Researcher: The target is a TraR/DksA family transcriptional regulator from Gammaproteobacteria: MLSDKQVKHYYQKLMTLKQELQDDIELAQDSAKTVELDQTSTGRVSRGDALQQQAMAKAGLERDQKRFIKVIKALSRISDDDYGWCLRCDEPISEKRLEIMPEAEFCIDCEAKKETQQS

The starting binder is a 124-residue nanobody: EVQLVESGGGLVKPGGSLRLSCAASGFNFEIASMAWFRQAPGKEREFVSAIIGGVIIKYADSVKGRFTISRDNAKNSLYLQMNSLRAEDTAVYYCAATTVISSDDVFPSDYDYWGQGTLVTVSS

A model of the two together, with the target as the first chain:
Amino acid sequence: MLSDKQVKHYYQKLMTLKQELQDDIELAQDSAKTVELDQTSTGRVSRGDALQQQAMAKAGLERDQKRFIKVIKALSRISDDDYGWCLRCDEPISEKRLEIMPEAEFCIDCEAKKETQQS
Amino acid sequence: EVQLVESGGGLVKPGGSLRLSCAASGFNFEIASMAWFRQAPGKEREFVSAIIGGVIIKYADSVKGRFTISRDNAKNSLYLQMNSLRAEDTAVYYCAATTVISSDDVFPSDYDYWGQGTLVTVSS
């Protein structure tokens, strides 16, 4: 069970992470637009490189967006006094895991099961 | 009480521009998902654009490059700048909002709150 001091600590980490992701997402959305312009004015070899860079930028943006949503959901759970529990098994998420990933929705065991079942 | 009020619709010639506004109240505007949908006569509502969680921007393919979504947190307002308008853009445009956020809030069923709509007519 997390103390009020621990929850305040994770709240501060989540707020910092939220701002970092917001800045990264906003920048990445502009960069993806710039790559699209390059492919309209470049030659065959440069066009192939531009398409690869566009795909990598899009994938990075999608990862950041998914993480951002988890951060917002974690902040909402703090507000609802419901933070720190695995959404699958309802057991406490370890403090070690929350220190690394305060937006975590599942404990390590349930996250491992989810990844195995998806493969 | 949640309220969404659209404005800025009207009649415009093909190739013209319009700017829609949506004044919002009664929820946390900064972190909500907000979107524009449109409904042409005889068709179902279709997605136009969204700002998900106040940060993530999405556009329907049919409007990319012509429409720009934006917001003003100080005024609790959502905007849609519509350029290079075409006859097929003729529709009632709706502002929508939800506080139950997903990374893909692009369907009408994803949104809990709706405005009354503003008519955009693109005609020569």
């Amino acid at each position: 069970m997390l103390s009020d001091k621990q929850v305040k600590h994770y709240y501060q980490k989540l707020m910092t992470l939220k701002q970092e992701l917001q800045d990264d997402i906003e920048l990445a959305q502009d960069s993806a637009k710039t790559v699209e312009l390059d492919q309209t004015s470049t030659g065959r070899v440069s066009r192939g490189d531009a398409l690869q860079q566009q795909a990598m930028a899009k994938a990075g943006l999608e990862r950041d967006q998914k993480r951002f949503i988890k951060v917002i959901k974690a902040l909402s759970r703090i507000s609802d006094d419901d933070y720190g529990w695995c959404l699958r098994c309802d057991e406490p998420i370890s403090e070690k895991r929350l220190e690394i990933m305060p937006e975590a929705e599942f404990c390590i065991d349930c996250e491992a099961k989810k990844e195995t079942q998806q493969s | 009480e949640v309220q969404l009020v659209e404005s800025g619709g009207g009649l415009v010639k093909p190739g013209g521009s319009l700017r829609l506004s949506c004044a919002a109240s009664g929820f946390n505007f900064e972190i909500a998902s907000m979107a524009w949908f449109r409904q042409a006569p005889g068709k179902e509502r279709e997605f136009v654009s969204a700002i998900i969680g106040g940060v993530i921007i999405k556009y329907a393919d049919s409007v990319k490059g012509r429409f720009t979504i934006s917001r003003d947190n100080a005024k609790n307002s959502l905007y849609l700048q519509m350029n290079s308008l075409r006859a097929e853009d003729t529709a009632v445009y709706y502002c929508a909002a939800t506080t139950v956020i997903s990374s893909d809030d692009v369907f009408p069923s994803d949104y809990d709150y709706w405005g009354q709509g503003t008519l955009v007519t693109v005609s020569s």

Where do they meet?

Modeller: On a helical surface of the target. In the binder's CDR2 loop, V55 rests against target Q22, I25 and F68, I56 lies against Q65, F68 and I69, and the I57 backbone hydrogen-bonds to Q29. In CDR3, I101 meets target I69 and I72. Numbering is sequential along each chain, with no antibody scheme. All structures and binding outcomes here come from computation, not experiment.

Researcher: The first binder mutation is S103Y, in CDR3, where serine only grazes target I69. What happens?

Modeller: It is predicted to be helpful, and this design becomes the parent, the one we build on and compare against. Tyrosine hydrogen-bonds to target Q65 and lies along Q65 and K66, probably reaching across a gap that serine cannot span. Binder V55 also gains a backbone hydrogen bond to target Q29.

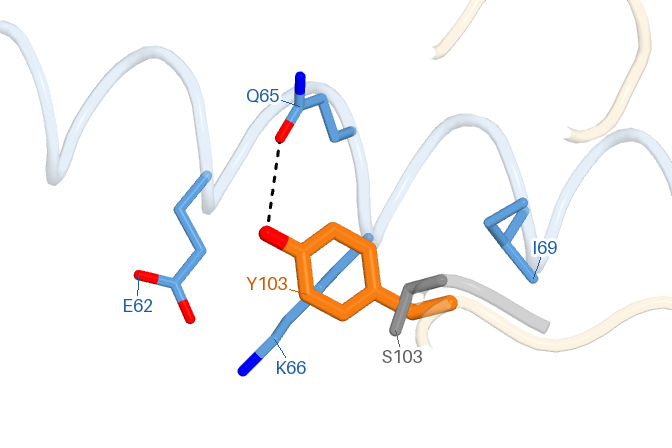
S103Y, with the old side chain gray, the new one orange, and target E62, Q65, K66 and I69 blue. These views use one predicted model apiece and draw its polar contacts as dashes; only those that persist from model to model count as bonds in the text.

Researcher: What about V55Y? The valine has that backbone bond plus its contacts with target Q22, I25 and F68.

Modeller: The design ranks far lower, so valine stays. No reliable bound arrangement emerges. My inference is that the ring is too bulky for this space.

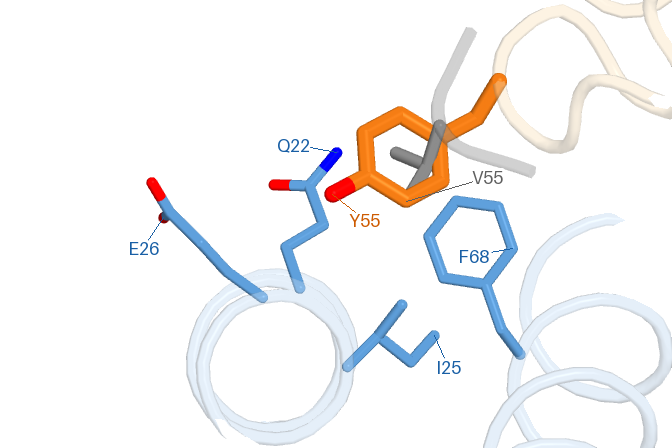
V55Y beside target Q22, I25, E26 and F68.

Researcher: And Y103D, replacing the tyrosine that meets target Q65 and K66?

Modeller: That is predicted to be harmful and is dropped. Aspartate contacts target I69 instead, while binder I101 loses its own contact with I69. The shorter side chain apparently cannot replace tyrosine's interactions, even with a negative charge near K66.

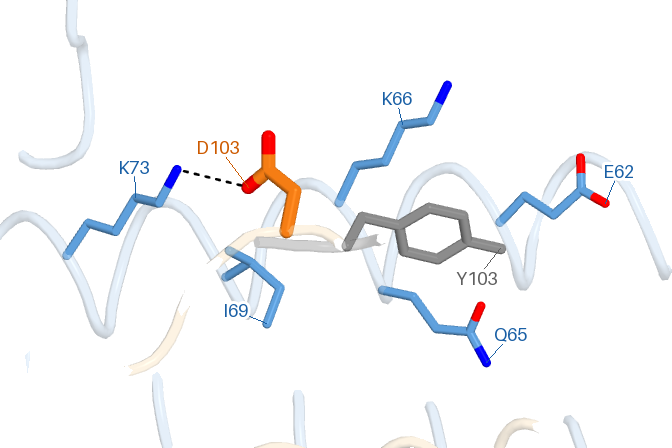
Y103D with target E62, Q65, K66, I69 and K73.

Researcher: How does V55T fare, at the valine facing target Q22, I25 and F68?

Modeller: It is predicted to be harmless, ranking about level, and the parent keeps valine. Threonine preserves those contacts and the backbone bond to Q29. Both side chains are small and branched, which suggests that shape matters more here than being wholly nonpolar.

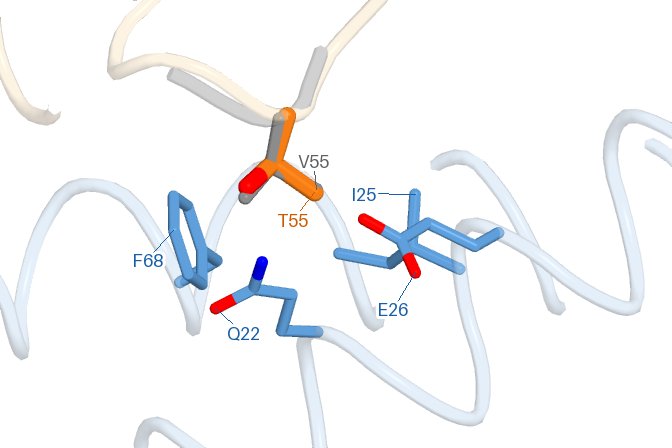
V55T beside target Q22, I25, E26 and F68.

Researcher: Next door, I56 sits against target Q65, F68 and I69. What does I56H do?

Modeller: It ranks far lower and is discarded. The binder can no longer be placed with confidence. A flat, polar ring is probably a poor substitute for isoleucine against the hydrophobic F68 and I69.

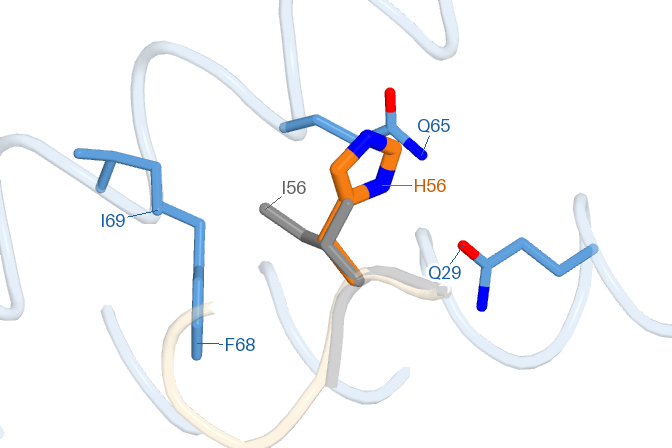
I56H laid onto the parent's pose, with target Q29, Q65, F68 and I69.

Researcher: In CDR3, S102 just brushes target I69. What about S102G?

Modeller: The design ranks lower, so serine remains. Glycine brushes I69 too, and binder Y103 gains contact with it, but V55 loses its backbone bond to target Q29. Glycine may leave the loop too flexible.

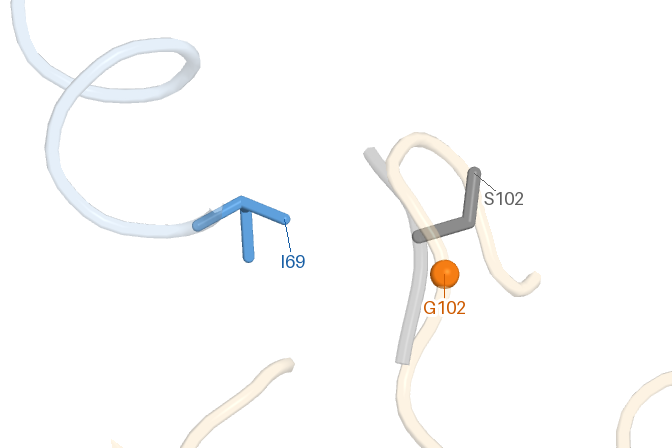
S102G near target I69.

Researcher: And S102I, at that same lightly engaged serine?

Modeller: It is also predicted to be harmful and is set aside. Isoleucine finds no lasting contact with the target, although binder Y103 again reaches I69. With both a smaller and a larger residue ranking lower, serine may suit the loop's shape, but the contacts do not establish why.

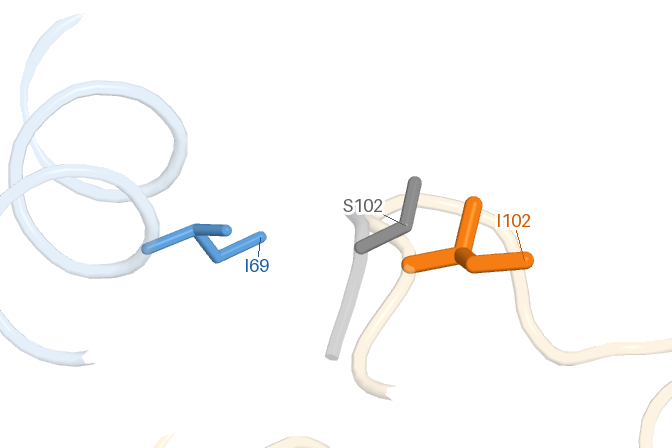
S102I near target I69.

Researcher: In CDR2, G53 makes only glancing contact with target F68. How does G53A compare?

Modeller: It ranks higher and joins S103Y in the parent. Alanine lightly touches both F68 and I69, while binder I101 loses contact with target I72. The methyl group might fill a little space or steady the loop.

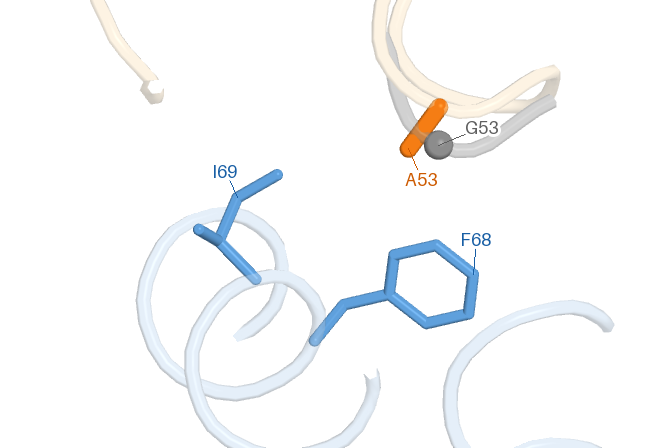
G53A beside target F68 and I69.

Researcher: F107, in CDR3, has no consistent contact with the target. What does F107E change?

Modeller: Very little: it is predicted to be harmless, and is not carried forward. Glutamate finds no regular partner on the target either, which probably explains why such different chemistry is tolerated.

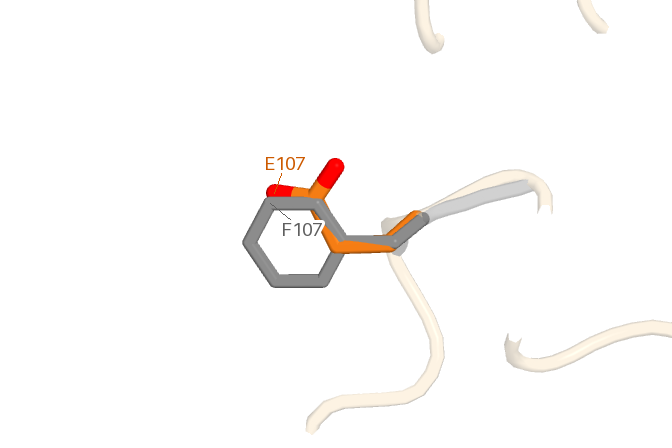
F107E, with no target residue close enough to draw.

Researcher: What about I56Q? In this parent, the isoleucine leans on target Q65 and I69.

Modeller: The mutation is predicted to be very harmful, so isoleucine stays. There is no trustworthy pose to inspect. Together with histidine, glutamine suggests that this position needs a nonpolar side chain, though isoleucine's shape could matter too.

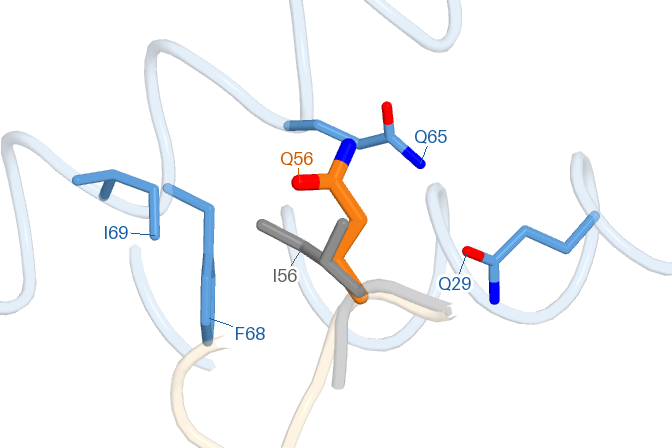
I56Q laid onto the parent's pose, with target Q29, Q65, F68 and I69.

Researcher: And A53W, where alanine skims target F68 and I69?

Modeller: That design ranks far lower, and alanine is retained. The prediction gives no dependable complex. A space that accepts a methyl group probably cannot hold tryptophan's double ring.

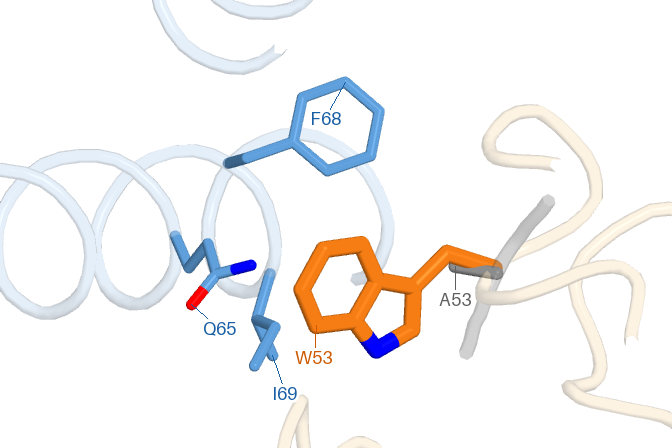
A53W with target Q65, F68 and I69.

Researcher: Y103 still hydrogen-bonds to target Q65 and lies along Q65 and K66. How does Y103T do?

Modeller: It ranks lower, leaving the parent unchanged. Threonine only grazes target I69 and K73. Binder I101 settles against I72 and K73 but loses a backbone hydrogen bond it had to K73. Giving up tyrosine's contacts is the likely cost.

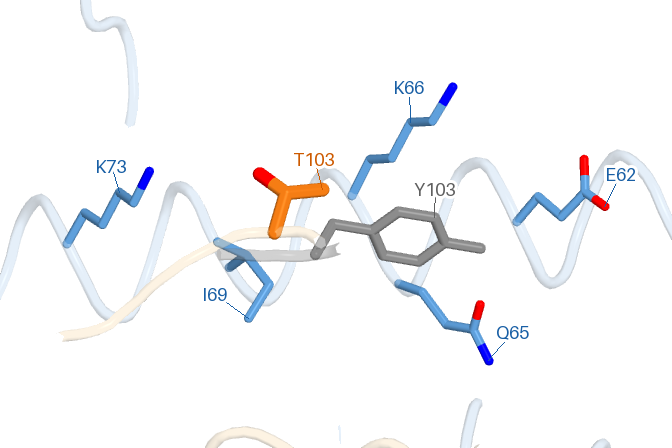
Y103T with target E62, Q65, K66, I69 and K73.

Researcher: D105, in CDR3, makes no sustained target contact. What about D105L?

Modeller: It is predicted to be helpful, so the parent now carries S103Y, G53A and D105L. Leucine makes no sustained contact either. Binder I101 gains packing against target I72 and K73 and loses its backbone bond to K73. That same shift accompanies the lower-ranking Y103T, so the contacts do not explain the gain. An indirect effect on the loop is possible.

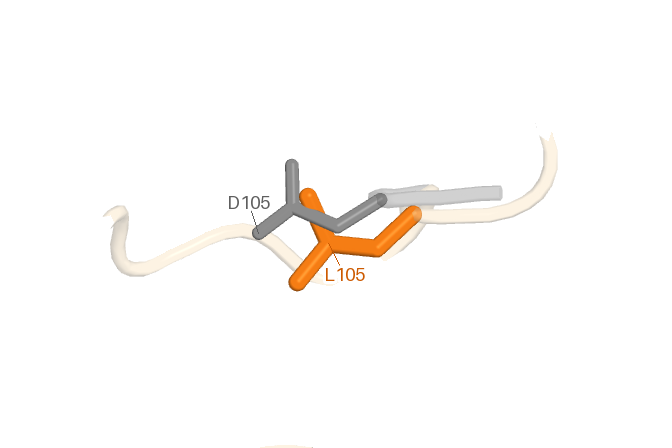
D105L, with no target residue close enough to draw.

Researcher: Y103 now touches target I69 as well as Q65 and K66. What happens on reverting it with Y103S?

Modeller: The design ranks lower, and tyrosine stays. Serine keeps only the I69 contact, which suggests that reaching Q65 and K66 still matters in this parent.

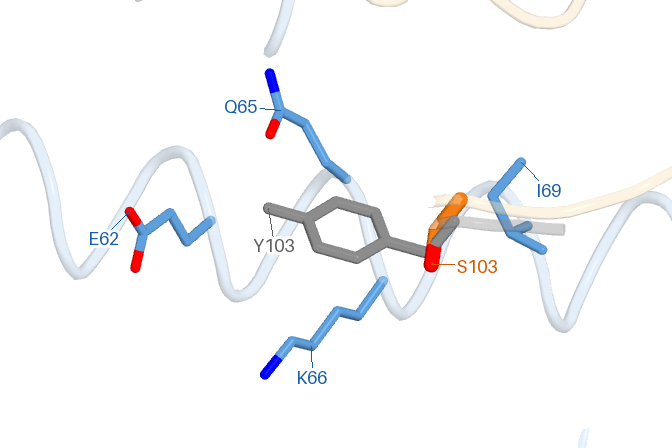
Y103S beside target E62, Q65, K66 and I69.

Researcher: And Y103H, putting a different ring where tyrosine meets those three residues?

Modeller: It is predicted to be harmful and is not kept. Histidine holds on to target K66 and I69 but neither hydrogen-bonds to Q65 nor rests against it. That points to Q65 as an important part of tyrosine's contribution.

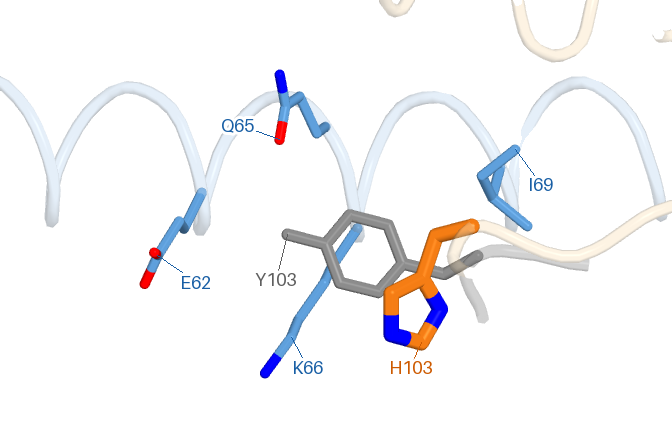
Y103H beside target E62, Q65, K66 and I69.

Researcher: How does Y103T compare now that L105 is present and tyrosine spans target Q65, K66 and I69?

Modeller: It again ranks lower, so the parent stands. This time threonine contacts K66 and I69, and binder I101 also picks up I69. Like every other replacement for this tyrosine, it misses Q65, probably because it is too short.

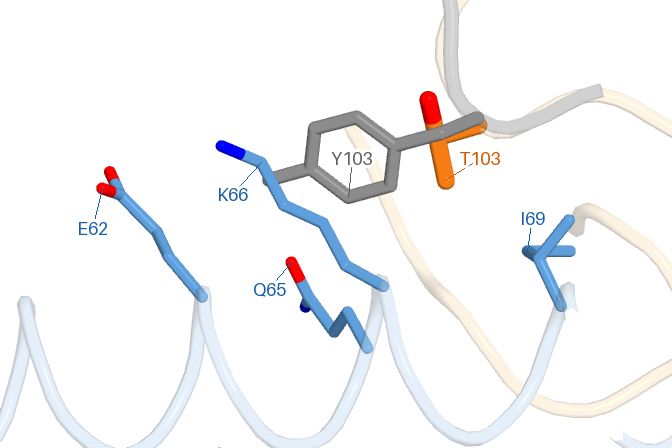
Y103T beside target E62, Q65, K66 and I69.

Researcher: In CDR2, I57 rests against target Q29 and hydrogen-bonds to it through the backbone. What does I57T do?

Modeller: It is predicted to be harmless, with about the same rank, and isoleucine remains. Threonine keeps the backbone bond and trades the packing for another hydrogen bond to Q29, apparently an even exchange.

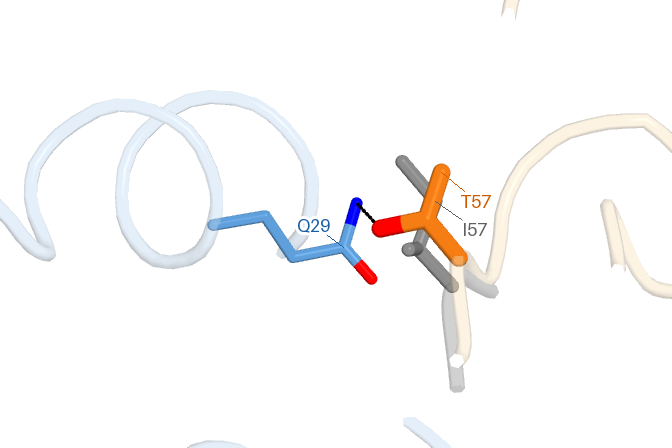
I57T beside target Q29.

Researcher: Which design ranks highest overall?

Modeller: The one carrying G53A, S103Y and D105L. It ranks far higher than the start, and its predicted interface is moderately confident. Its sequence is: EVQLVESGGGLVKPGGSLRLSCAASGFNFEIASMAWFRQAPGKEREFVSAIIAGVIIKYADSVKGRFTISRDNAKNSLYLQMNSLRAEDTAVYYCAATTVISYDLVFPSDYDYWGQGTLVTVSS

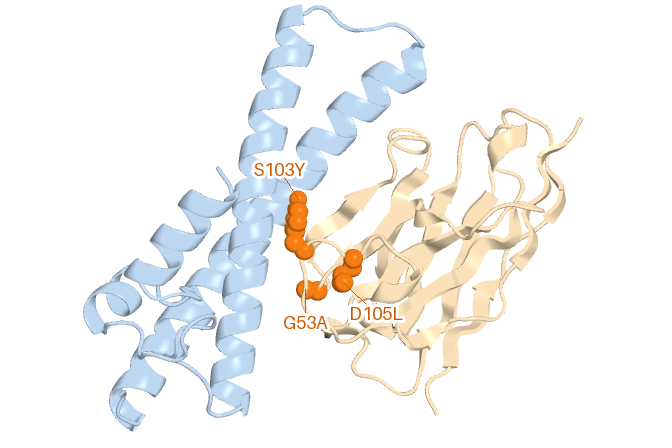
The whole final complex, with the target pale blue, the binder pale orange, and side chains that differ from the start as orange spheres.

Researcher: So what does this target want from a binder?

Modeller: The predictions favor compact side chains against its hydrophobic I25, F68, I69 and I72, with hydrogen bonds to Q29 and Q65. In the binder's CDR2, that means a small branched residue at 55, either valine or threonine, isoleucine at 56, and alanine at 53. The backbones of 55 and 57 bond to target Q29, and 57 accepts isoleucine or threonine.

In CDR3, I101 covers target I72 and K73, though no substitution tests it. Tyrosine is favored at 103, where it is the only residue tried that bonds to target Q65. Serine at 102 and leucine at 105 are preferred for unclear reasons, while 107 tolerates glutamate. Binder framework K64 sits near the like-charged target K58, a possible but untested repulsion.

Above all, the predictions argue against large rings at binder positions 53 and 55 and polar residues at 56. Less severely, they disfavor shortening Y103 or replacing S102 with glycine or isoleucine.